The target is the FlgN protein from Pseudobutyrivibrio.

Target sequence: MASLMDELLLTMDGETEQYEKLISLNGEKKDSIIHKKLDVLEAITAQEQAIADSLLELEKRRVKLLGSIATVMGHDGEQISVSWMIDNLSNQPVEQQQLINARGRLKEAASNVQVLNNQVQALLRQALEMVDFDIQLIKSIKQAPQTSNYGRDANTTGSVLSRSGFDAKQ

Starting minibinder sequence: SSDELVEAFLPVIAKIKDFIAELKANPDDDAAEVIPILRAKLELAEKQYANQKTIAQIMRPIDRLLNG

Here is the predicted structure of the unmutated complex.
């Protein structure tokens, strides 16, 4: 039991650490979108995928540990939660408090990731709307009466597309 | 909601794909210049869509962890 509880706390603190890594990348991610640093954005995206892979594995481990704890507590085959454990540890106040604190840290870190990622989503949506607008503009230009002008077709179209999309300008 | 924002990627991705297909089917003077630019933007949009779906997936379990 003490070993399973220790492993659960370590797993939860591992999850908190991974969310904190996502938080630490957010400022540079927003900057890379705003200033068209696409190589930087790709590197950050790869780091976020590695963090996400770690979080999915840690979640799998936490679920397995909770299943083992449930068996020891006489709830074999039941999916218990961290909140359920806290409610059922009132006679073990040191362990209960450790779990409350770990839940609090994990909740705060994950909530901060959500708030910060909403800002990234807004920037990405704006970039996508610009691509959509530029496609419509190019289609409108191609429907204009032709005057045998080479500059209108090639250079104008390329310049519009090169500036649009994930070149997020506000 | 944030899930609705991520799903808004899909119509734009489809429009980029459709425009590439139009240019390939009826190429004009600038198709050779334009198609690589559109493919680069499509690849980036698809990568960011997948990335945002992954972030949404890792955020989903937090409610189960904390509340039940």
């Amino acid at each position: 039991m003490a070993s399973l509880m220790d492993e659960l706390l370590l797993t939860m603190d591992g999850e908190t650490e991974q969310y904190e890594k996502l938080i630490s990348l957010n400022g540079e991610k927003k900057d890379s979108i705003i200033h068209k640093k696409l190589d930087v954005l790709e590197a950050i995206t790869a780091q976020e995928q590695a963090i996400a892979d770690s979080l999915l594995e840690l979640e799998k481990r936490r679920v397995k540990l909770l299943g083992s704890i449930a068996t020891v507590m006489g709830h074999d085959g039941e999916q218990i939660s961290v909140s359920w454990m806290i409610d059922n540890l009132s006679n073990q106040p040191v362990e209960q408090q450790q779990l409350i604190n770990a839940r609090g840290r994990l909740k705060e870190a994950a909530s901060n990731v959500q708030v910060l990622n909403n800002q990234v989503q807004a920037l990405l949506r704006q970039a996508l709307e610009m691509v959509d607008f530029d496609i419509q503009l190019i289609k409108s230009i191609k429907q204009a009466p032709q005057t045998s002008n080479y500059g209108r077709d090639a250079n104008t179209t390329g310049s519009v597309l090169s500036r649009s999309g994930f070149d997020a300008k506000q | 909601s944030s899930d609705e924002l991520v799903e808004a990627f899909l119509p734009v991705i489809a429009k980029i794909k459709d425009f590439i297909a139009e240019l390939k089917a009826n190429p004009d003077d600038d198709a050779a210049e334009v198609i690589p630019i559109l493919r680069a933007k499509l690849e980036l949009a698809e990568k960011q869509y997948a990335n945002q779906k992954t972030i949404a997936q890792i955020m989903r379990p937090i409610d189960r962890l904390l509340n039940g």

All structures and changes in binding described here are computed predictions, not measurements.

## Design 1: F to M at position 19

Per the modeling, changing F to M at position 19, in the binder's first helix, appears to boost binding greatly. Both side chains lie against the target's I135, I138 and K139, so the partners alone do not explain the gain. Methionine is hydrophobic but more flexible than a phenyl ring, and may fit this patch more easily.

The binder also settles differently. Its L5, V12 and E43 pick up the target's L124, V131 and L38, respectively, while its E22 and D30 lose salt bridges to the target's K139 and K142. This design becomes the running best.

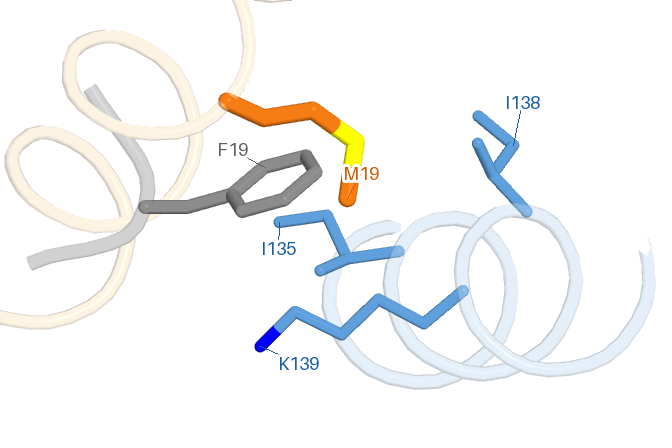
F to M at position 19 beside the target's I135, I138 and K139, with the old side chain gray, the new one orange and target residues blue. The close-ups each come from a single predicted structure, whose polar contacts are dashed; only those that persist from model to model count as bonds in the text.

## Design 2: A to V at position 8

One would expect the variant with A to V at position 8 to bind much more weakly than the running best. In the first helix, A8 only grazes the target's L128, whereas valine sits against it. The added contact does not account for the loss. Valine branches close to the backbone and suits a helix less well than alanine, so it may strain or crowd this spot. A8 stays.

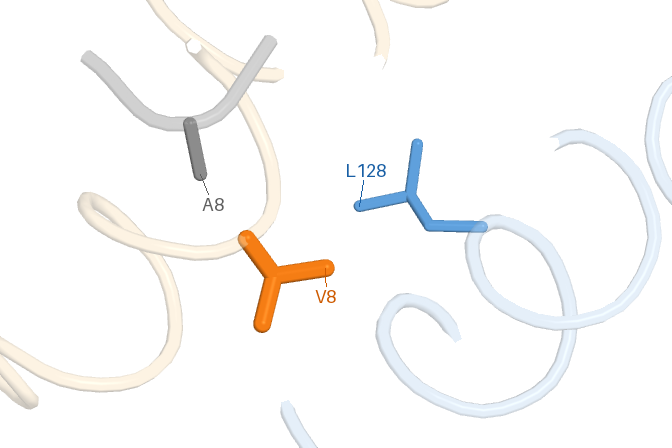
A to V at position 8, with the target's L128.

## Design 3: T to Y at position 54

When T to Y at position 54 is modeled, the complex is strongly destabilized. T54, in the binder's second helix, touches the target's E48 and Q49 and hydrogen bonds to Q49. Tyrosine instead meets the target's A52 and D53, bonding to D53. Further along the helix, the binder's E43, L44 and N51 lose contacts with the target's L38, K36 and L41, although other contacts form. The penalty may come from this particular rearrangement, which takes position 54 away from its original partners. The change is dropped.

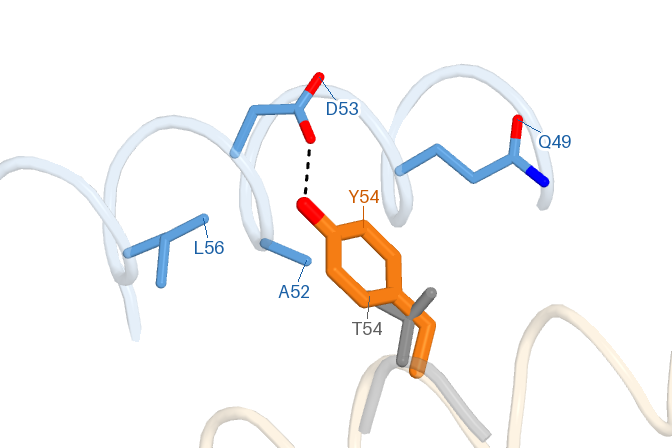
T to Y at position 54, with the old binder laid onto the new pose and the target's Q49, A52, D53 and L56 drawn.

## Design 4: Q to L at position 48

With Q to L at position 48, the binder's hold on the target is predicted to tighten. Q48, in the second helix, rests against the target's L124. Leucine keeps that contact and also reaches the target's I33 and A127. These neighbors are all nonpolar, so a hydrocarbon side chain probably suits them better than an amide that needs hydrogen-bond partners. The first helix adjusts too, with K15 and I16 meeting the target's I135 as L5 and F9 leave its L124. The running best now carries M19 and L48.

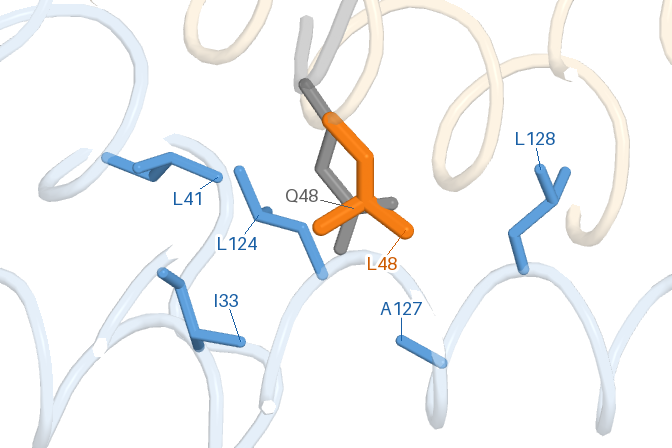
Q to L at position 48, among the target's I33, L41, L124, A127 and L128.

## Design 5: N to A at position 51

The variant with N to A at position 51 should, by prediction, bind about as well as the running best. N51, in the second helix, touches the target's L41 and hydrogen bonds to its T45 and E48. Alanine forms neither bond and only brushes the target's L41, T45 and L124. The bonds may bring little net benefit, since polar groups must shed water to form them, or alanine's preference for helices may compensate. N51 is retained.

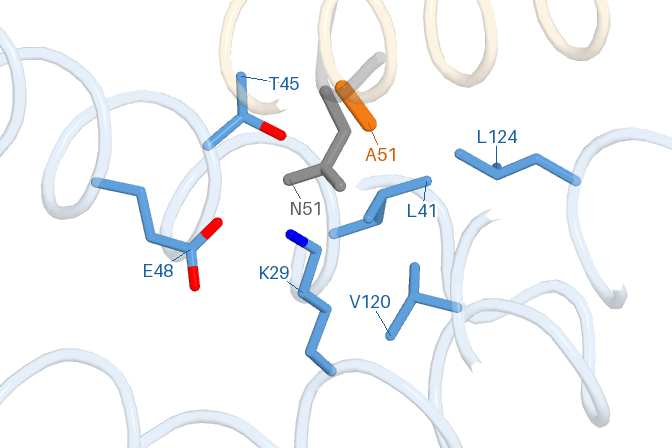
N to A at position 51, with the target's K29, L41, T45, E48, V120 and L124.

## Design 6: N to P at position 51

The likely effect of N to P at position 51 is weaker binding. Proline keeps the contact with the target's L41 but gives up the bonds to T45 and E48. Alanine loses those bonds without a predicted penalty, so the backbone is the more plausible cause: proline lacks the amide hydrogen that a helix needs. Consistent with a disturbed helix, the binder's E43, K47 and Q52 lose interactions with the target's L38, E42 and Q121. The running best stands.

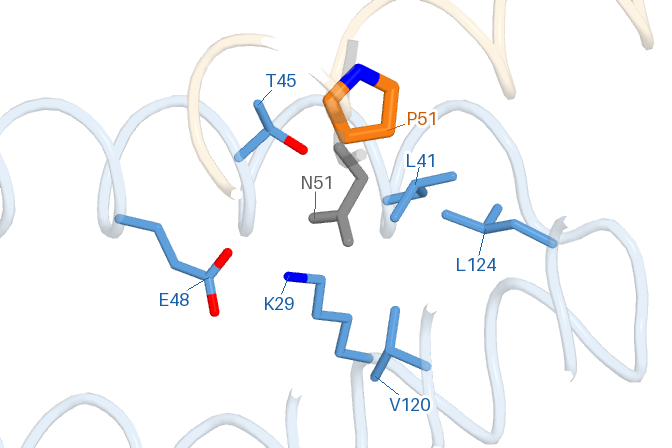
N to P at position 51, with the target's K29, L41, T45, E48, V120 and L124.

## Design 7: L to F at position 44

Per the modeling, L to F at position 44 appears to be neutral for binding. L44, in the second helix, contacts the target's L38 and V131. The larger ring keeps both and extends to the target's K36 and A127. There seems to be room here, but filling it earns no clear advantage, and L44 remains.

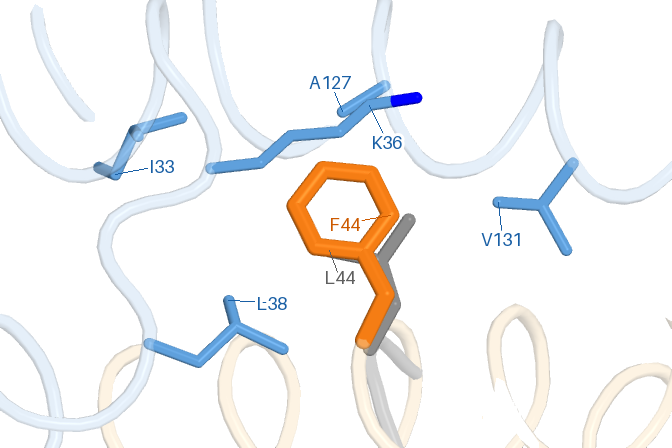
L to F at position 44, near the target's I33, K36, L38, A127 and V131.

## Design 8: T to W at position 54

One would expect the variant with T to W at position 54 to bind about as tightly as the running best. Tryptophan stays beside the target's E48 and Q49, trading threonine's hydrogen bond to Q49 for one to the E48 backbone. It also reaches the target's L22, which the binder's I58 relinquishes, so the exchanges may cancel.

Bulk alone therefore cannot explain the tyrosine result. Staying near the original partners may matter more, although tyrosine was tried before L48 was in place. T54 is kept.

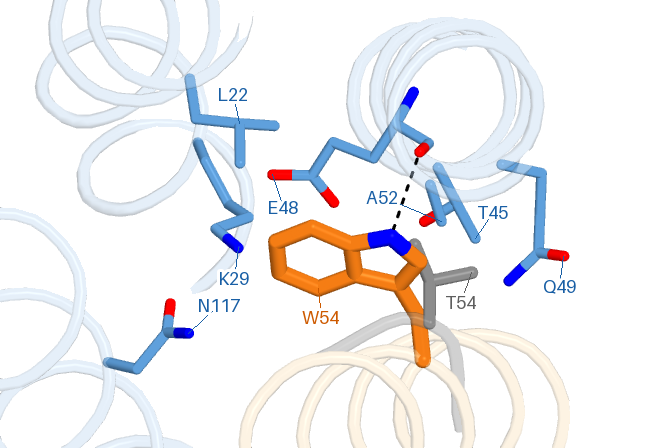
T to W at position 54, with the target's L22, K29, T45, E48, Q49, A52 and N117.

## Design 9: I to L at position 62

When I to L at position 62 is modeled, the stability of the complex is essentially unaffected. Near the end of the second helix, either isomer nestles against the target's Y19, A110, V113 and Q114. The binder's D63 loses a hydrogen bond to that glutamine while its L66 gains a contact with it. This largely hydrophobic patch seems to accept either branching pattern. The change is not carried forward.

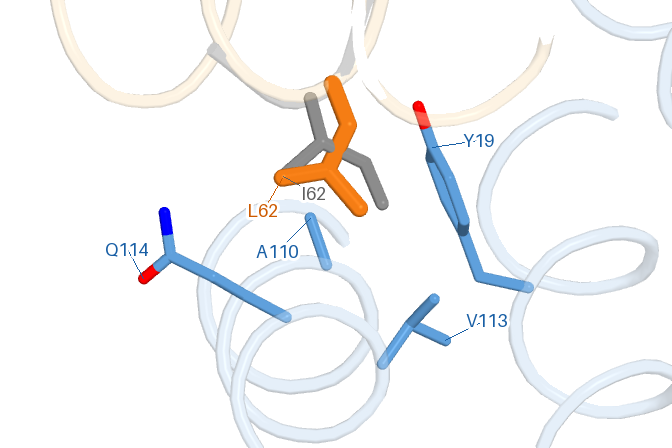
I to L at position 62, with the target's Y19, A110, V113 and Q114.

## Design 10: K to Q at position 15

With K to Q at position 15, the binder's grip is predicted to stay about the same. K15, in the first helix, forms a salt bridge with the target's D132 and leans on its I135. Glutamine still touches I135 and hydrogen bonds to the target's Q136 instead. One polar interaction apparently substitutes for another, so the charge seems dispensable. K15 stays.

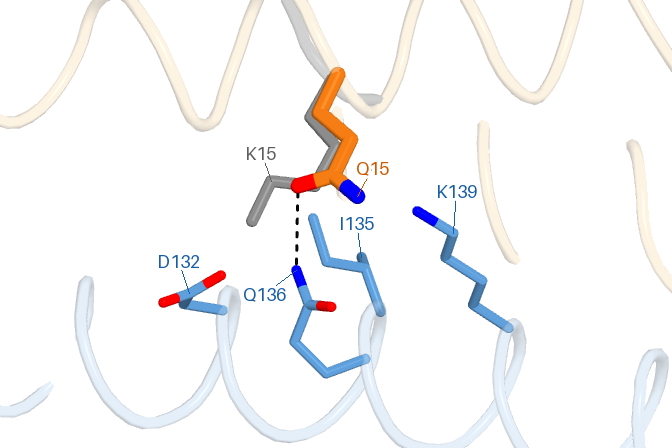
K to Q at position 15, beside the target's D132, I135, Q136 and K139.

## Design 11: L to K at position 44

The variant with L to K at position 44 should bind as well as the running best, according to the prediction. Lysine preserves leucine's contacts with the target's L38 and V131, probably through its hydrocarbon stem, leaving the charged tip free to face water. Together with the phenylalanine result, this suggests a partly exposed position that accepts varied side chains with some nonpolar length. The running best is unchanged.

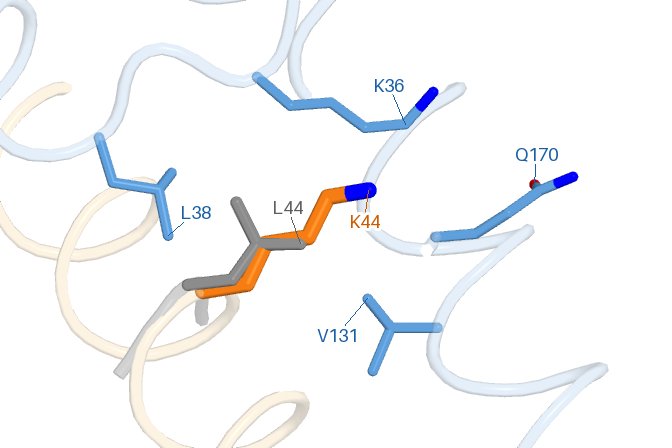
L to K at position 44, with the target's K36, L38, V131 and Q170.

## Design 12: L to I at position 38

The likely effect of L to I at position 38 is that binding gets neither stronger nor weaker. The binder's L38, in the second helix, only skims the target's I135 and I138, while isoleucine makes fuller contact with both. The binder's M19 already covers these residues, which may leave little to gain. Leucine is retained.

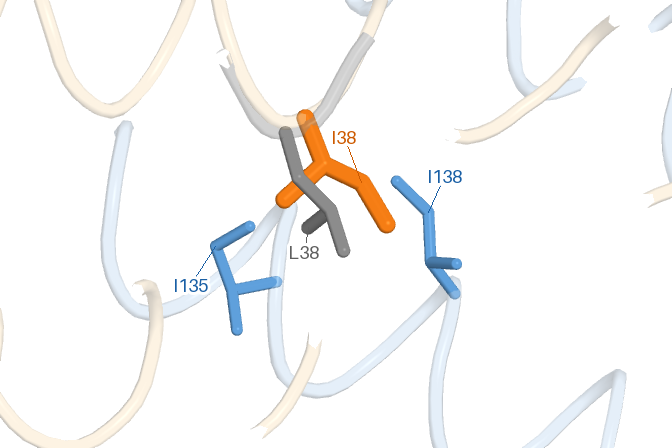
L to I at binder position 38, with the target's I135 and I138.

## Design 13: M to R at position 59

Per the modeling, M to R at position 59 appears to leave binding about where it is. M59, in the second helix, lies along the target's Q114 and N117. Arginine gives up those contacts and hydrogen bonds to the target's N118. This surface is lined with amides, and a long side chain may do equally well by lying across them or bonding to one. M59 remains.

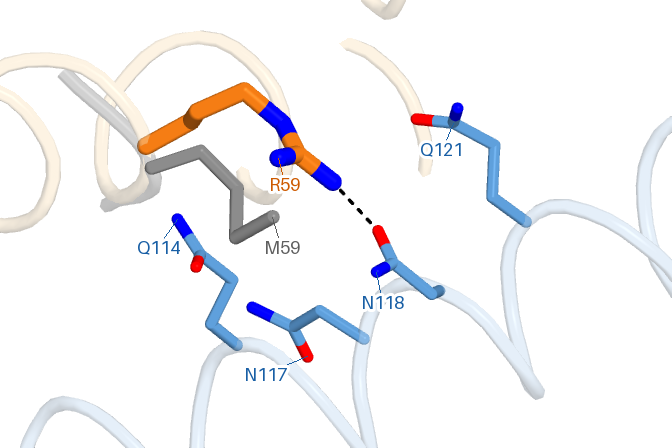
M to R at position 59, near the target's Q114, N117, N118 and Q121.

## Design 14: L to V at position 48

One would expect the variant with L to V at position 48 to bind more weakly than the running best. Valine still meets the target's I33 and L124 but falls short of its A127. The binder's I16 and K41 also lose contacts with the target's I135 and D134. Being nonpolar is apparently not enough here: leucine's longer reach, and perhaps its greater ease in a helix, seem to count as well. L48 is kept.

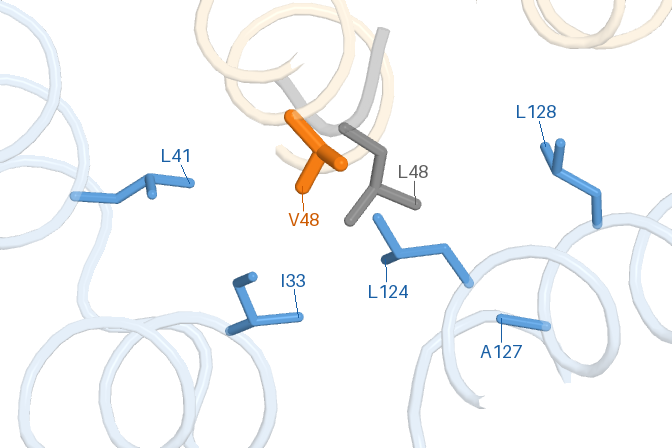
L to V at position 48, among the target's I33, L41, L124, A127 and L128.

## Design 15: L to F at position 5

When L to F at position 5 is modeled, the complex is destabilized. L5, near the start of the first helix, rests on the target's Q121 and R125. Phenylalanine keeps both and adds the target's L124, but contacts change along the helix. The binder's V12 and I16 move to the target's V131, V12 leaves its D132, and K15 and I16 leave its I135. The ring may lever the helix into a less favorable position. The change is discarded.

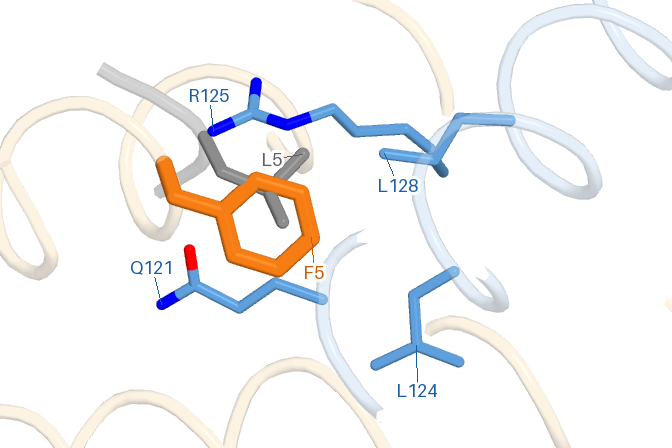
L to F at position 5, with the target's Q121, L124, R125 and L128.

## Design 16: I to N at position 58

With I to N at position 58, the binder's hold is predicted to remain much the same. I58, in the second helix, contacts the target's L22 and A52, and asparagine keeps only A52. Meanwhile, the binder's N51 and Q57 gain hydrogen bonds to the target's K29 and the backbone of its A52. These may offset the lost hydrophobic contact. I58 stays.

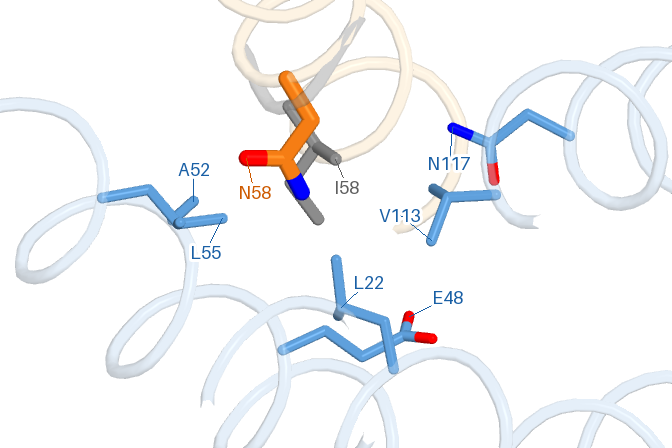
I to N at position 58, with the target's L22, E48, A52, L55, V113 and N117.

## What this target wants from a binder

The best design overall carries F to M at position 19 and Q to L at position 48. It is predicted to bind much more strongly than the starting design, and its interface is modeled with confidence.

Final sequence: SSDELVEAFLPVIAKIKDMIAELKANPDDDAAEVIPILRAKLELAEKLYANQKTIAQIMRPIDRLLNG

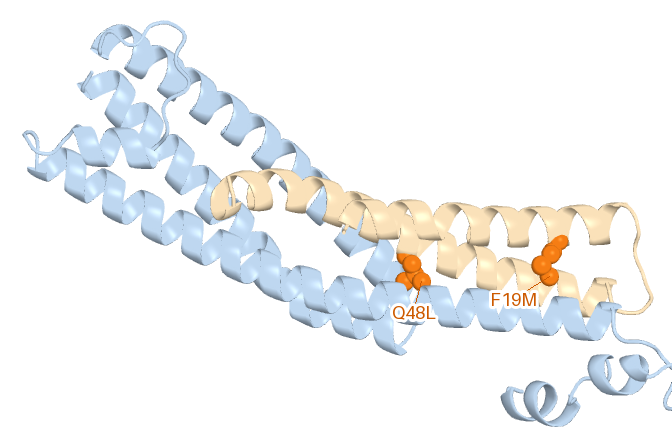
The whole final complex, with the target pale blue, the binder pale orange and the side chains that differ from the start shown as orange spheres.

The predictions favor two intact helices presenting well-fitted nonpolar side chains. The clearest preferences are flexible methionine at position 19, against the target's I135, I138 and K139, and leucine at position 48, spanning the target's I33, L124 and A127. Alanine is preferred to valine at position 8, and leucine to phenylalanine at position 5. At position 62, either isoleucine or leucine serves the patch around the target's Y19 and V113. The binder's F9, V12, I16, I55, L65 and L66 supply further nonpolar contacts, though none is varied here.

The predictions are more permissive elsewhere. Taken singly, glutamine at position 15, isoleucine at 38, phenylalanine or lysine at 44, alanine at 51, tryptophan at 54, asparagine at 58 and arginine at 59 are all tolerated without a clear gain. The predictions argue against proline in the helix at 51, a shortened side chain at 48, added bulk at 5 or 8, and tyrosine at 54, at least alongside the binder's original Q48. An extra contact or hydrogen bond is not in itself a sign of tighter predicted binding, so each change is best judged by how the whole helix sits afterward.